The target is a DUF2777 domain-containing protein from Bacillaceae.

Target sequence: MNLQKRKNIIYEQKRSFTCGTIENINEQWIFFEAEDDEAFLLEEISEDGIEILLSNEWVPGVLLESGQVVLHTKHLYELNNGDAVRVRKRLPQPYMELLEELSEDAFAKFTTLLNNSNISLYDCIYCHNTMQFMDNIKEPSGVNFLVYDNETFICSVQHHFARGKSVSDRFEYTLQTGKRYMFTNMERKKAE

Starting minibinder sequence: SAARQRRQRGRNQRLIDLARDLLQRARDARAAGERREPGGFYGLEIMQQVFIVVRQLQRQRDRGMLPSQRRAYFEIIAEAERLLAQLRRLQ

Co-folded model of the target and the binder:
């Protein structure tokens, strides 16, 4: 399994950033979301990446404790009031572990099916990952529960997994019309 | 504007329809649980999905919800609370 390739696919999903503007208030940088009335301390939400809009291009950088940003080009940038900034959304650890545990084929099929409905992996608003509690079980099996909402469409997913002599993943999608779609990916474990 | 209101009503209806389908799945899980059938093990987890959808609907209730949609919203909440209690008693 190529985890870097999978990480790149996740990294390139639509709506992977929260966009907004920043203002310095009481010597702290406050991030104001463009699509919502929410405000956050910039330093608390920039852990997974920050980009600054400079000359009509999003420039990646790392926020320092000083409030300065080291750009990808290694230049030091001083933040300004009103700067357009986007921060990469944080995917919760249990959800990331679920995505990383899937076989390459299961991950690709699952992601493609979501993307065909204009749902990004970053549109996940709920993940209950039950696999994490099965490390001591010889052939674990169970169900994970997810909900995706891209503000236009919503769906729930029930992910039935089995990890024994064969690897099985069945994804059941419940769409907003009440219709259900499912697919199954099955692989036999190699003796090696 | 009228276009925005139509889009909001459409989203509200999609949320209602999904919540109703998930509630039906949770009712089926309760029935299976009462009969000691394998399908009964995930009723509480399905209810978590219901409450997530209800939360999205709560965010919409002041944004152009039709009277029929508002009635559906309150009916869904009332049933969800009753069903949750029933599922907890099976555990």
């Amino acid at each position: 399994m190529n985890l870097q390739k999978r990480k790149n696919i996740i990294y390139e999903q639509k709506r992977s950033f929260t966009c907004g503007t920043i203002e310095n208030i009481n010597e702290q940088w406050i991030f104001f979301e463009a699509e919502d009335d929410e405000a956050f301390l910039l330093e608390e939400i920039s852990e997974d990446g920050i980009e600054i809009l400079l000359s009509n291009e999003w420039v990646p950088g790392v926020l320092l404790e000083s409030g300065q940003v080291v750009l990808h080009t290694k230049h030091l940038y001083e933040l300004n009031n009103g700067d357009a900034v986007r921060v990469r959304k944080r995917l919760p650890q249990p959800y990331m572990e679920l995505l990383e545990e899937l076989s390459e084929d299961a991950f690709a099929k699952f992601t493609t099916l979501l993307n065909n409905s204009n749902i990004s992996l970053y549109d996940c608003i709920y993940c209950h990952n039950t696999m994490q509690f099965m490390d001591n079980i010889k052939e674990p099996s169970g169900v994970n529960f997810l909900v995706y909402d891209n503000e236009t469409f919503i769906c729930s997913v029930q992910h039935h997994f089995a990890r024994g002599k064969s690897v099985s993943d069945r994804f059941e999608y419940t769409l907003q019309t009440g219709k259900r779609y499912m697919f199954t990916n099955m692989e036999r474990k190699k003796a090696e | 504007s009228a276009a925005r209101q139509r889009r909001q009503r459409g989203r509200n209806q999609r949320l209602i329809d999904l919540a109703r389908d998930l509630l039906q799945r949770a009712r089926d899980a309760r029935a299976a649980g009462e009969r000691r059938e394998p399908g009964g093990f995930y009723g509480l987890e399905i209810m978590q999905q219901v409450f997530i959808v209800v939360r999205q609907l709560q965010r919409q209730r002041d944004r152009g919800m039709l009277p029929s949609q508002r009635r559906a919203y309150f009916e869904i909440i009332a049933e969800a609370e009753r069903l949750l209690a029933q599922l907890r008693r099976l555990q």

All structures and binding effects described here are computed, and none is measured.

## Candidate 1: R25Y + Y42W + E45F

This candidate scores below the starting design, which remains the incumbent. On binder helix 1, Tyr25 replaces arginine's salt bridge to target Glu172 with a hydrogen bond and drops the hydrogen bonds to Gln158 and Thr174. On helix 2, Trp42 keeps tyrosine's packing against target Val143 and Phe145, while Phe45 retains Phe145 and adds His128. The lost polar contacts may outweigh the added packing, but the three effects cannot be separated.

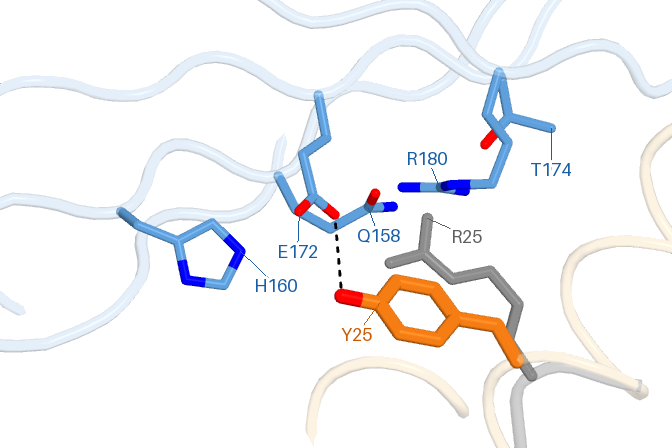
R25Y, with the old side chain in gray, the new one in orange and target Gln158, His160, Glu172, Thr174 and Arg180 in blue. In every panel, a dashed line is a polar contact in that particular model; the discussion ignores those that don't recur across predictions.

## Candidate 2: I52V

With I52V, the modelled interface improves. Valine on binder helix 2 packs against the same target residues as isoleucine: Ile125, Tyr126 and Val147. The smaller side chain may fit this hydrophobic patch more easily, although the contacts do not reveal the reason. I52V is carried forward.

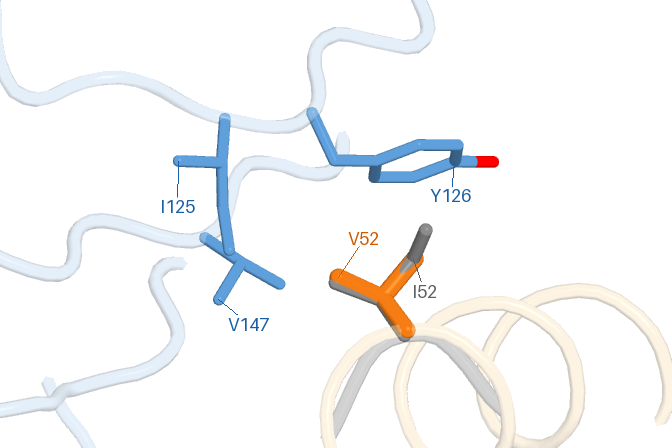
I52V beside target Ile125, Tyr126 and Val147.

## Candidate 3: Q49S

Q49S scores far below the incumbent. Gln49, on binder helix 2, packs against target Tyr126, Phe145 and Val147 and hydrogen-bonds to the backbone of Leu146 and Val157. With serine, the binder cannot be placed reliably. In this arrangement of the helices, serine is probably too short to reach those backbone groups.

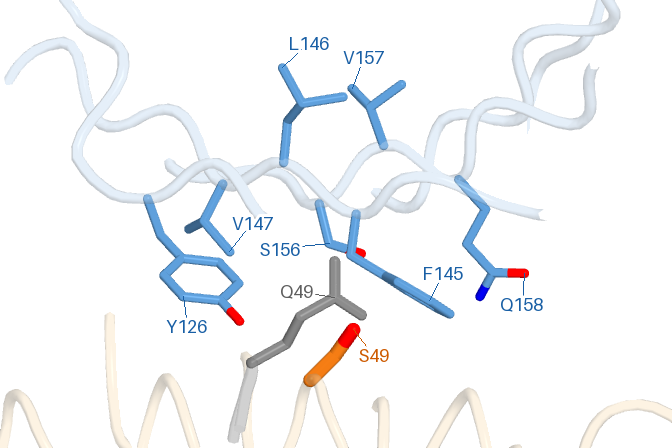
Q49S with target Tyr126, Phe145, Leu146, Val147, Ser156, Val157 and Gln158.

## Candidate 4: R14K

The modelled interface deteriorates with R14K, on binder helix 1. Lysine keeps the positive charge, the hydrogen bond to the backbone of target Thr152 and the packing against Gln176. Arginine's broader guanidinium group may suit these loop residues better, but the contacts show no difference.

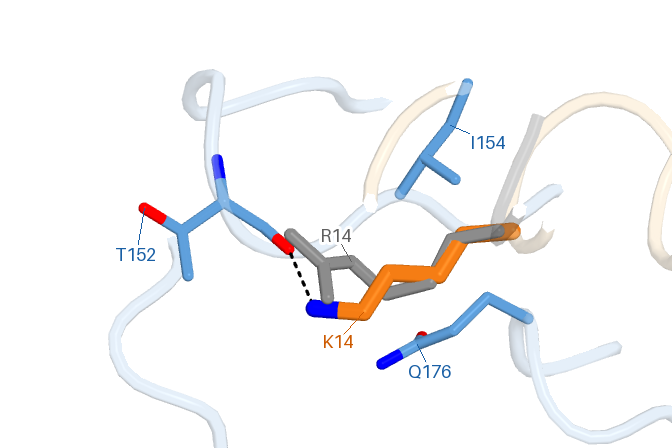
R14K near target Thr152, Ile154 and Gln176.

## Candidate 5: I46R

I46R falls far below the incumbent. Ile46, on binder helix 2, only grazes target Gln158, whereas arginine hydrogen-bonds to it and packs against Phe145. On helix 1, however, Leu18 loses target Cys155 and Thr174, and Leu22 loses Ser156. The long, charged side chain appears to gain its contacts at the expense of the other helix's packing.

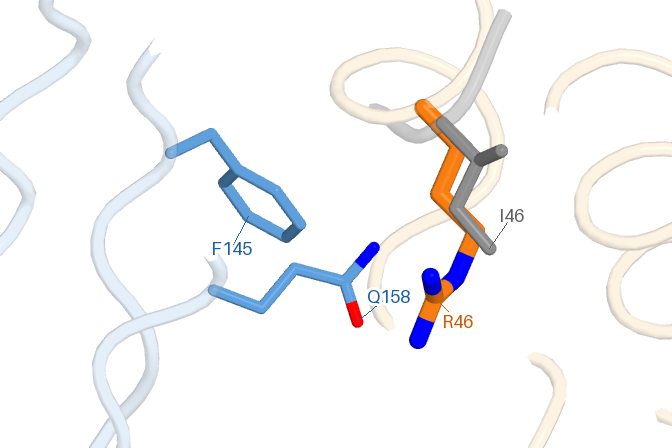
I46R beside target Phe145 and Gln158.

## Candidate 6: L18M

Methionine at position 18 of binder helix 1 scores below leucine. It preserves the packing against target Ile154, Cys155 and Thr174 and extends it to Ser156 and Leu175. Wider contact thus brings no predicted benefit, perhaps because flexible methionine costs more to hold in place than branched leucine.

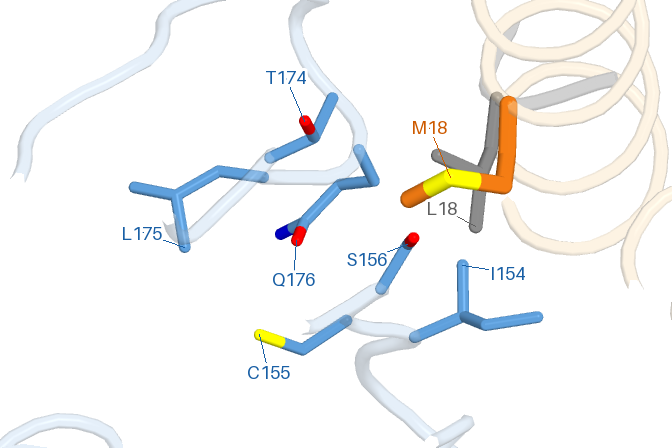
L18M among target Ile154, Cys155, Ser156, Thr174, Leu175 and Gln176.

## Candidate 7: Q48W

Q48W causes the modelled interface to deteriorate sharply. Gln48, on binder helix 2, has only marginal contact with target Tyr126. Tryptophan packs against His128 and Phe145, and the binder shifts. Its N-terminal end gains contacts with target Asp37 and Glu38, but binder Arg11 and Arg14 lose their hydrogen bonds to the backbone of Glu151 and Thr152. Accommodating the bulky ring probably pulls helix 1 away from that loop.

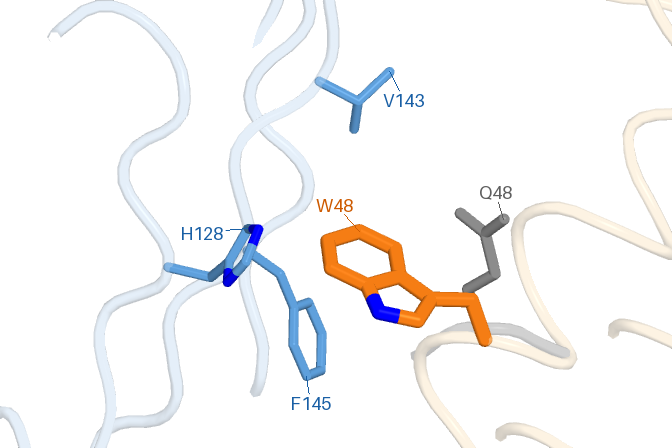
Q48W with target His128, Val143 and Phe145, the old binder superimposed on the new pose.

## Candidate 8: R11N

This candidate scores far below the incumbent. Arg11, on binder helix 1, forms salt bridges with target Asp149 and Glu151 and hydrogen-bonds to the Glu151 backbone. Asparagine is shorter and neutral, and it yields no dependable binding geometry. This acidic patch seems to need a long, positively charged partner.

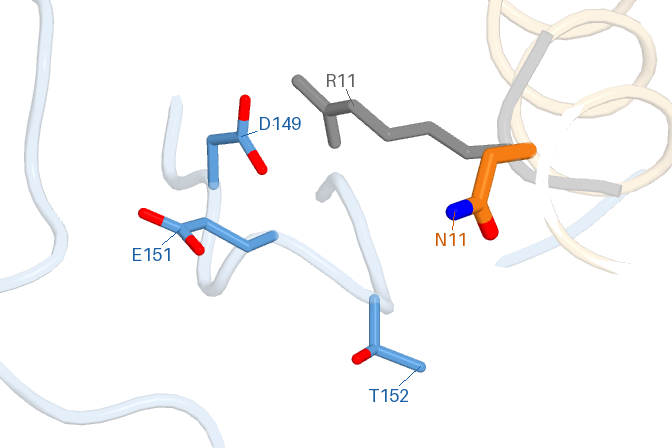
R11N near target Asp149, Glu151 and Thr152.

## Candidate 9: L22I

The modelled interface deteriorates greatly under L22I. Leu22, on binder helix 1, rests against target Ser156, and with isoleucine the binder's position becomes uncertain. That lone contact hardly explains so large an effect. Branching nearer the backbone may disturb the helix or its fit against the target strand.

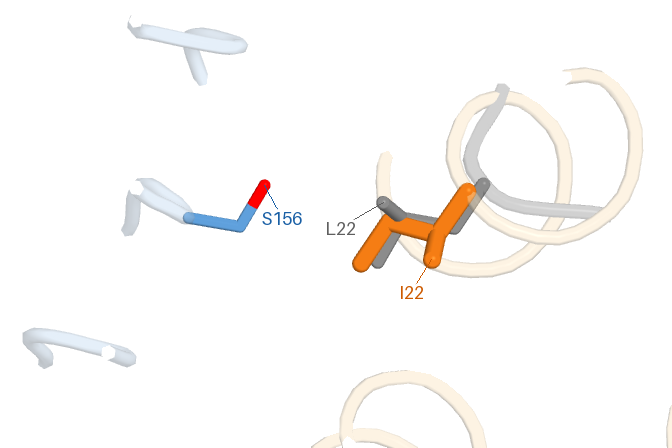
L22I beside target Ser156.

## Candidate 10: R25Q

R25Q improves the modelled interface by a wide margin. Arg25, on binder helix 1, hydrogen-bonds to target Gln158 and forms a salt bridge with Glu172, but also presses against the like-charged Arg180. Glutamine gives up the salt bridge and hydrogen-bonds to both Gln158 and Thr174. A neutral amide plausibly removes the repulsion while still satisfying this polar site. The new incumbent carries I52V + R25Q.

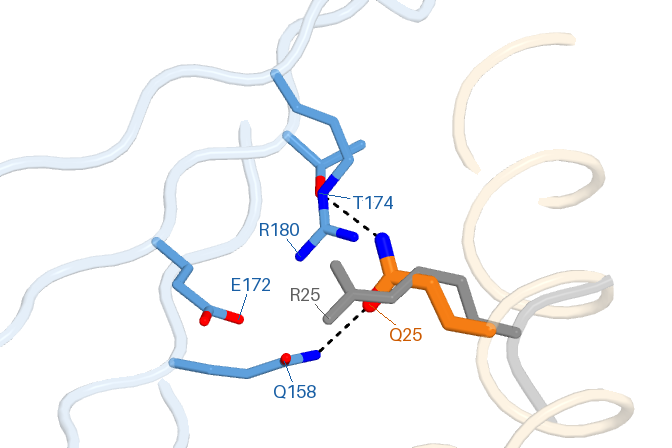
R25Q with target Gln158, Glu172, Thr174 and Arg180.

## Candidate 11: Q25Y

Tyrosine at the same binder position scores far below glutamine. It packs against target Arg180 but loses the hydrogen bonds to Gln158 and Thr174, and new packing by binder Ile46 on Phe145 and Gln158 does not compensate. Neutrality alone is apparently insufficient, and the site seems to prefer a slim hydrogen-bonding group to a ring.

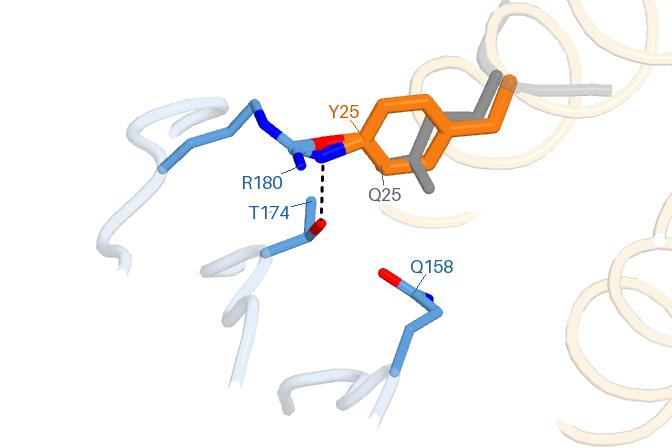
Q25Y with target Gln158, Thr174 and Arg180.

## Candidate 12: R14T + Y42H + Q49L

Together these mutations score far below the incumbent, and no reliable complex emerges. In the incumbent, Arg14 on helix 1 hydrogen-bonds to the backbone of target Thr152. On helix 2, Tyr42 packs against target Val143 and Phe145, and Gln49 hydrogen-bonds to Leu146, Val157 and Gln158. Threonine lacks arginine's reach, histidine offers a smaller ring and leucine's side chain cannot hydrogen-bond, so any of the three could contribute.

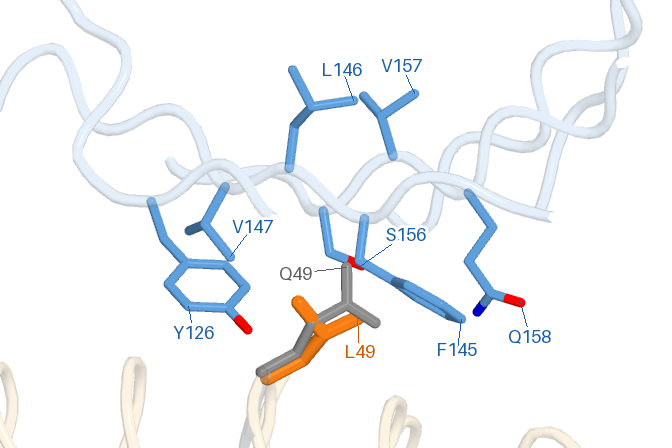
Q49L with target Tyr126, Phe145, Leu146, Val147, Ser156, Val157 and Gln158.

## Candidate 13: Q49S

With Gln25 now in the binder, Q49S again makes the modelled interface deteriorate severely. Serine only brushes target Tyr126, Phe145, Val147 and Ser156. It makes none of glutamine's hydrogen bonds to Gln158 or the backbone of Leu146 and Val157, consistent with insufficient reach in this pose.

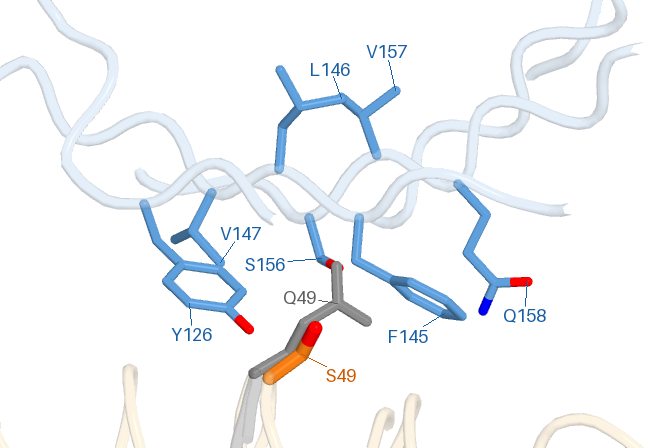
Q49S shown against target Tyr126, Phe145, Leu146, Val147, Ser156, Val157 and Gln158.

## Candidate 14: D21V + Q49S + R55I

This combination scores above the incumbent. On binder helix 1, Val21 packs against target Gly178, whose backbone aspartate had hydrogen-bonded. On helix 2, Ser49 retains only the hydrogen bond to target Gln158, and position 55 has no lasting target contact as either arginine or isoleucine.

The binder also shifts. Its Arg4 gains a salt bridge with target Glu38 and its Arg7 pairs with Glu35 and Asp36, while Arg11 lets go of Glu151. Since Q49S alone scores poorly, serine probably depends on the new pose and on one or both accompanying mutations. No single mutation can be credited, and all three are carried forward.

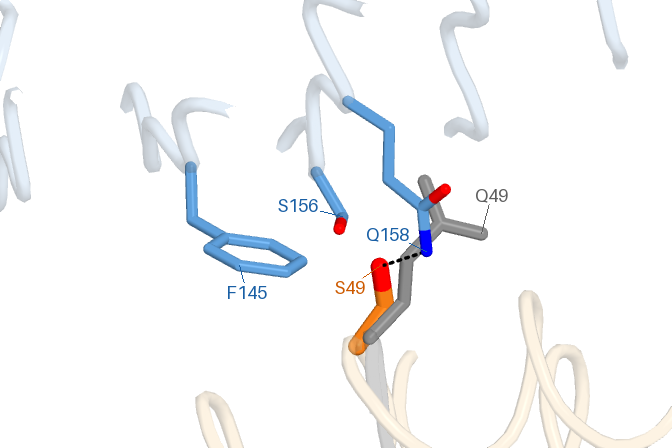
Q49S with target Phe145, Ser156 and Gln158, the old binder superimposed on the new pose.

## Candidate 15: V21L

V21L scores below the incumbent. Leucine extends this helix 1 position's packing from target Gly178 to Thr174 and Gln176, exactly the residues that binder Leu18 now loses. The larger side chain seems to displace its neighbor, and new salt bridges from binder Arg11 and Arg14 to target Glu151 do not offset the change.

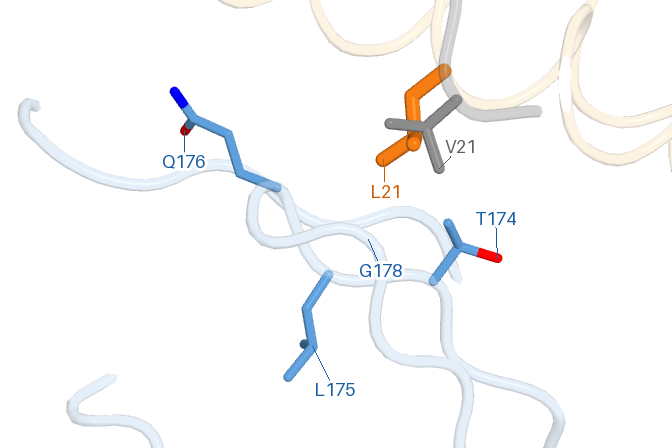
V21L near target Thr174, Leu175, Gln176 and Gly178.

## Candidate 16: L15Q

Under L15Q, the modelled interface deteriorates markedly. Position 15 on binder helix 1 still packs against target Ile154, but a polar amide is probably a poor partner for that hydrophobic side chain. Binder Arg11 also loses its packing on target Ile125 and its salt bridge with Asp149, as it and Arg14 pair with Glu151.

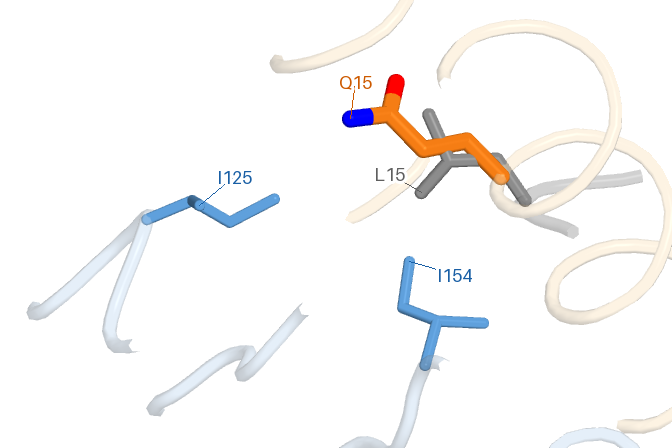
L15Q beside target Ile125 and Ile154.

## Selected design and target preferences

The best design is candidate 14, which carries D21V + R25Q + Q49S + I52V + R55I. It scores far above the starting design, and its interface is predicted with confidence.

Final sequence: SAARQRRQRGRNQRLIDLARVLLQQARDARAAGERREPGGFYGLEIMQSVFVVVIQLQRQRDRGMLPSQRRAYFEIIAEAERLLAQLRRLQ

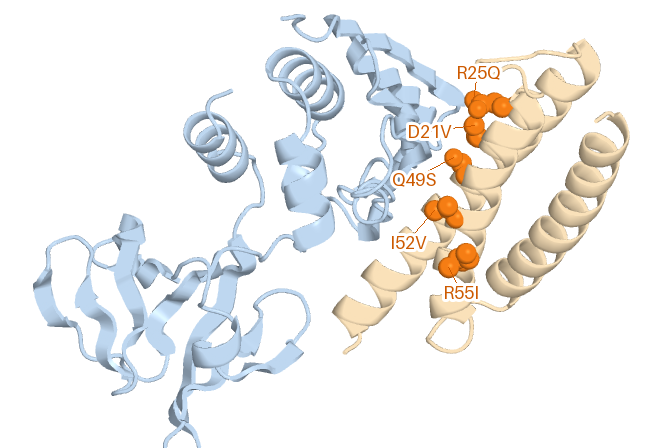
The final complex, with the target in pale blue, the binder in pale orange and side chains that differ from the start as orange spheres.

The predictions favor long, positive side chains early in binder helix 1. Arg4 and Arg7 meet target Glu35, Asp36, Glu38 and Glu151, while Arg11 and Arg14 pair with Asp149. Further along, they favor Leu15, Leu18 and Leu22 over the target's Ile154, Ser156 and Thr174, and a compact valine at 21 against Gly178. Glutamine is the preferred residue tried at 25, although it keeps no clear target contact in the final pose.

On helix 2, the predictions favor valine at 52, which lies against target Tyr126 and Phe145. Position 49 appears to need a hydrogen-bonding side chain: glutamine in the original pose, with serine succeeding only alongside D21V + R55I. In the final model, binder Tyr42 also hydrogen-bonds to target Glu172 and Arg180, and Glu45 pairs with Arg170.

The predictions disfavor arginine or tyrosine at 25, arginine at 46, tryptophan at 48 and glutamine at 15, as well as asparagine at 11 and lysine at 14. Even conservative exchanges at 18, 21 and 22 score lower. Added contacts are a poor guide on this target, since larger side chains often gain them while helix 1 loses contacts elsewhere.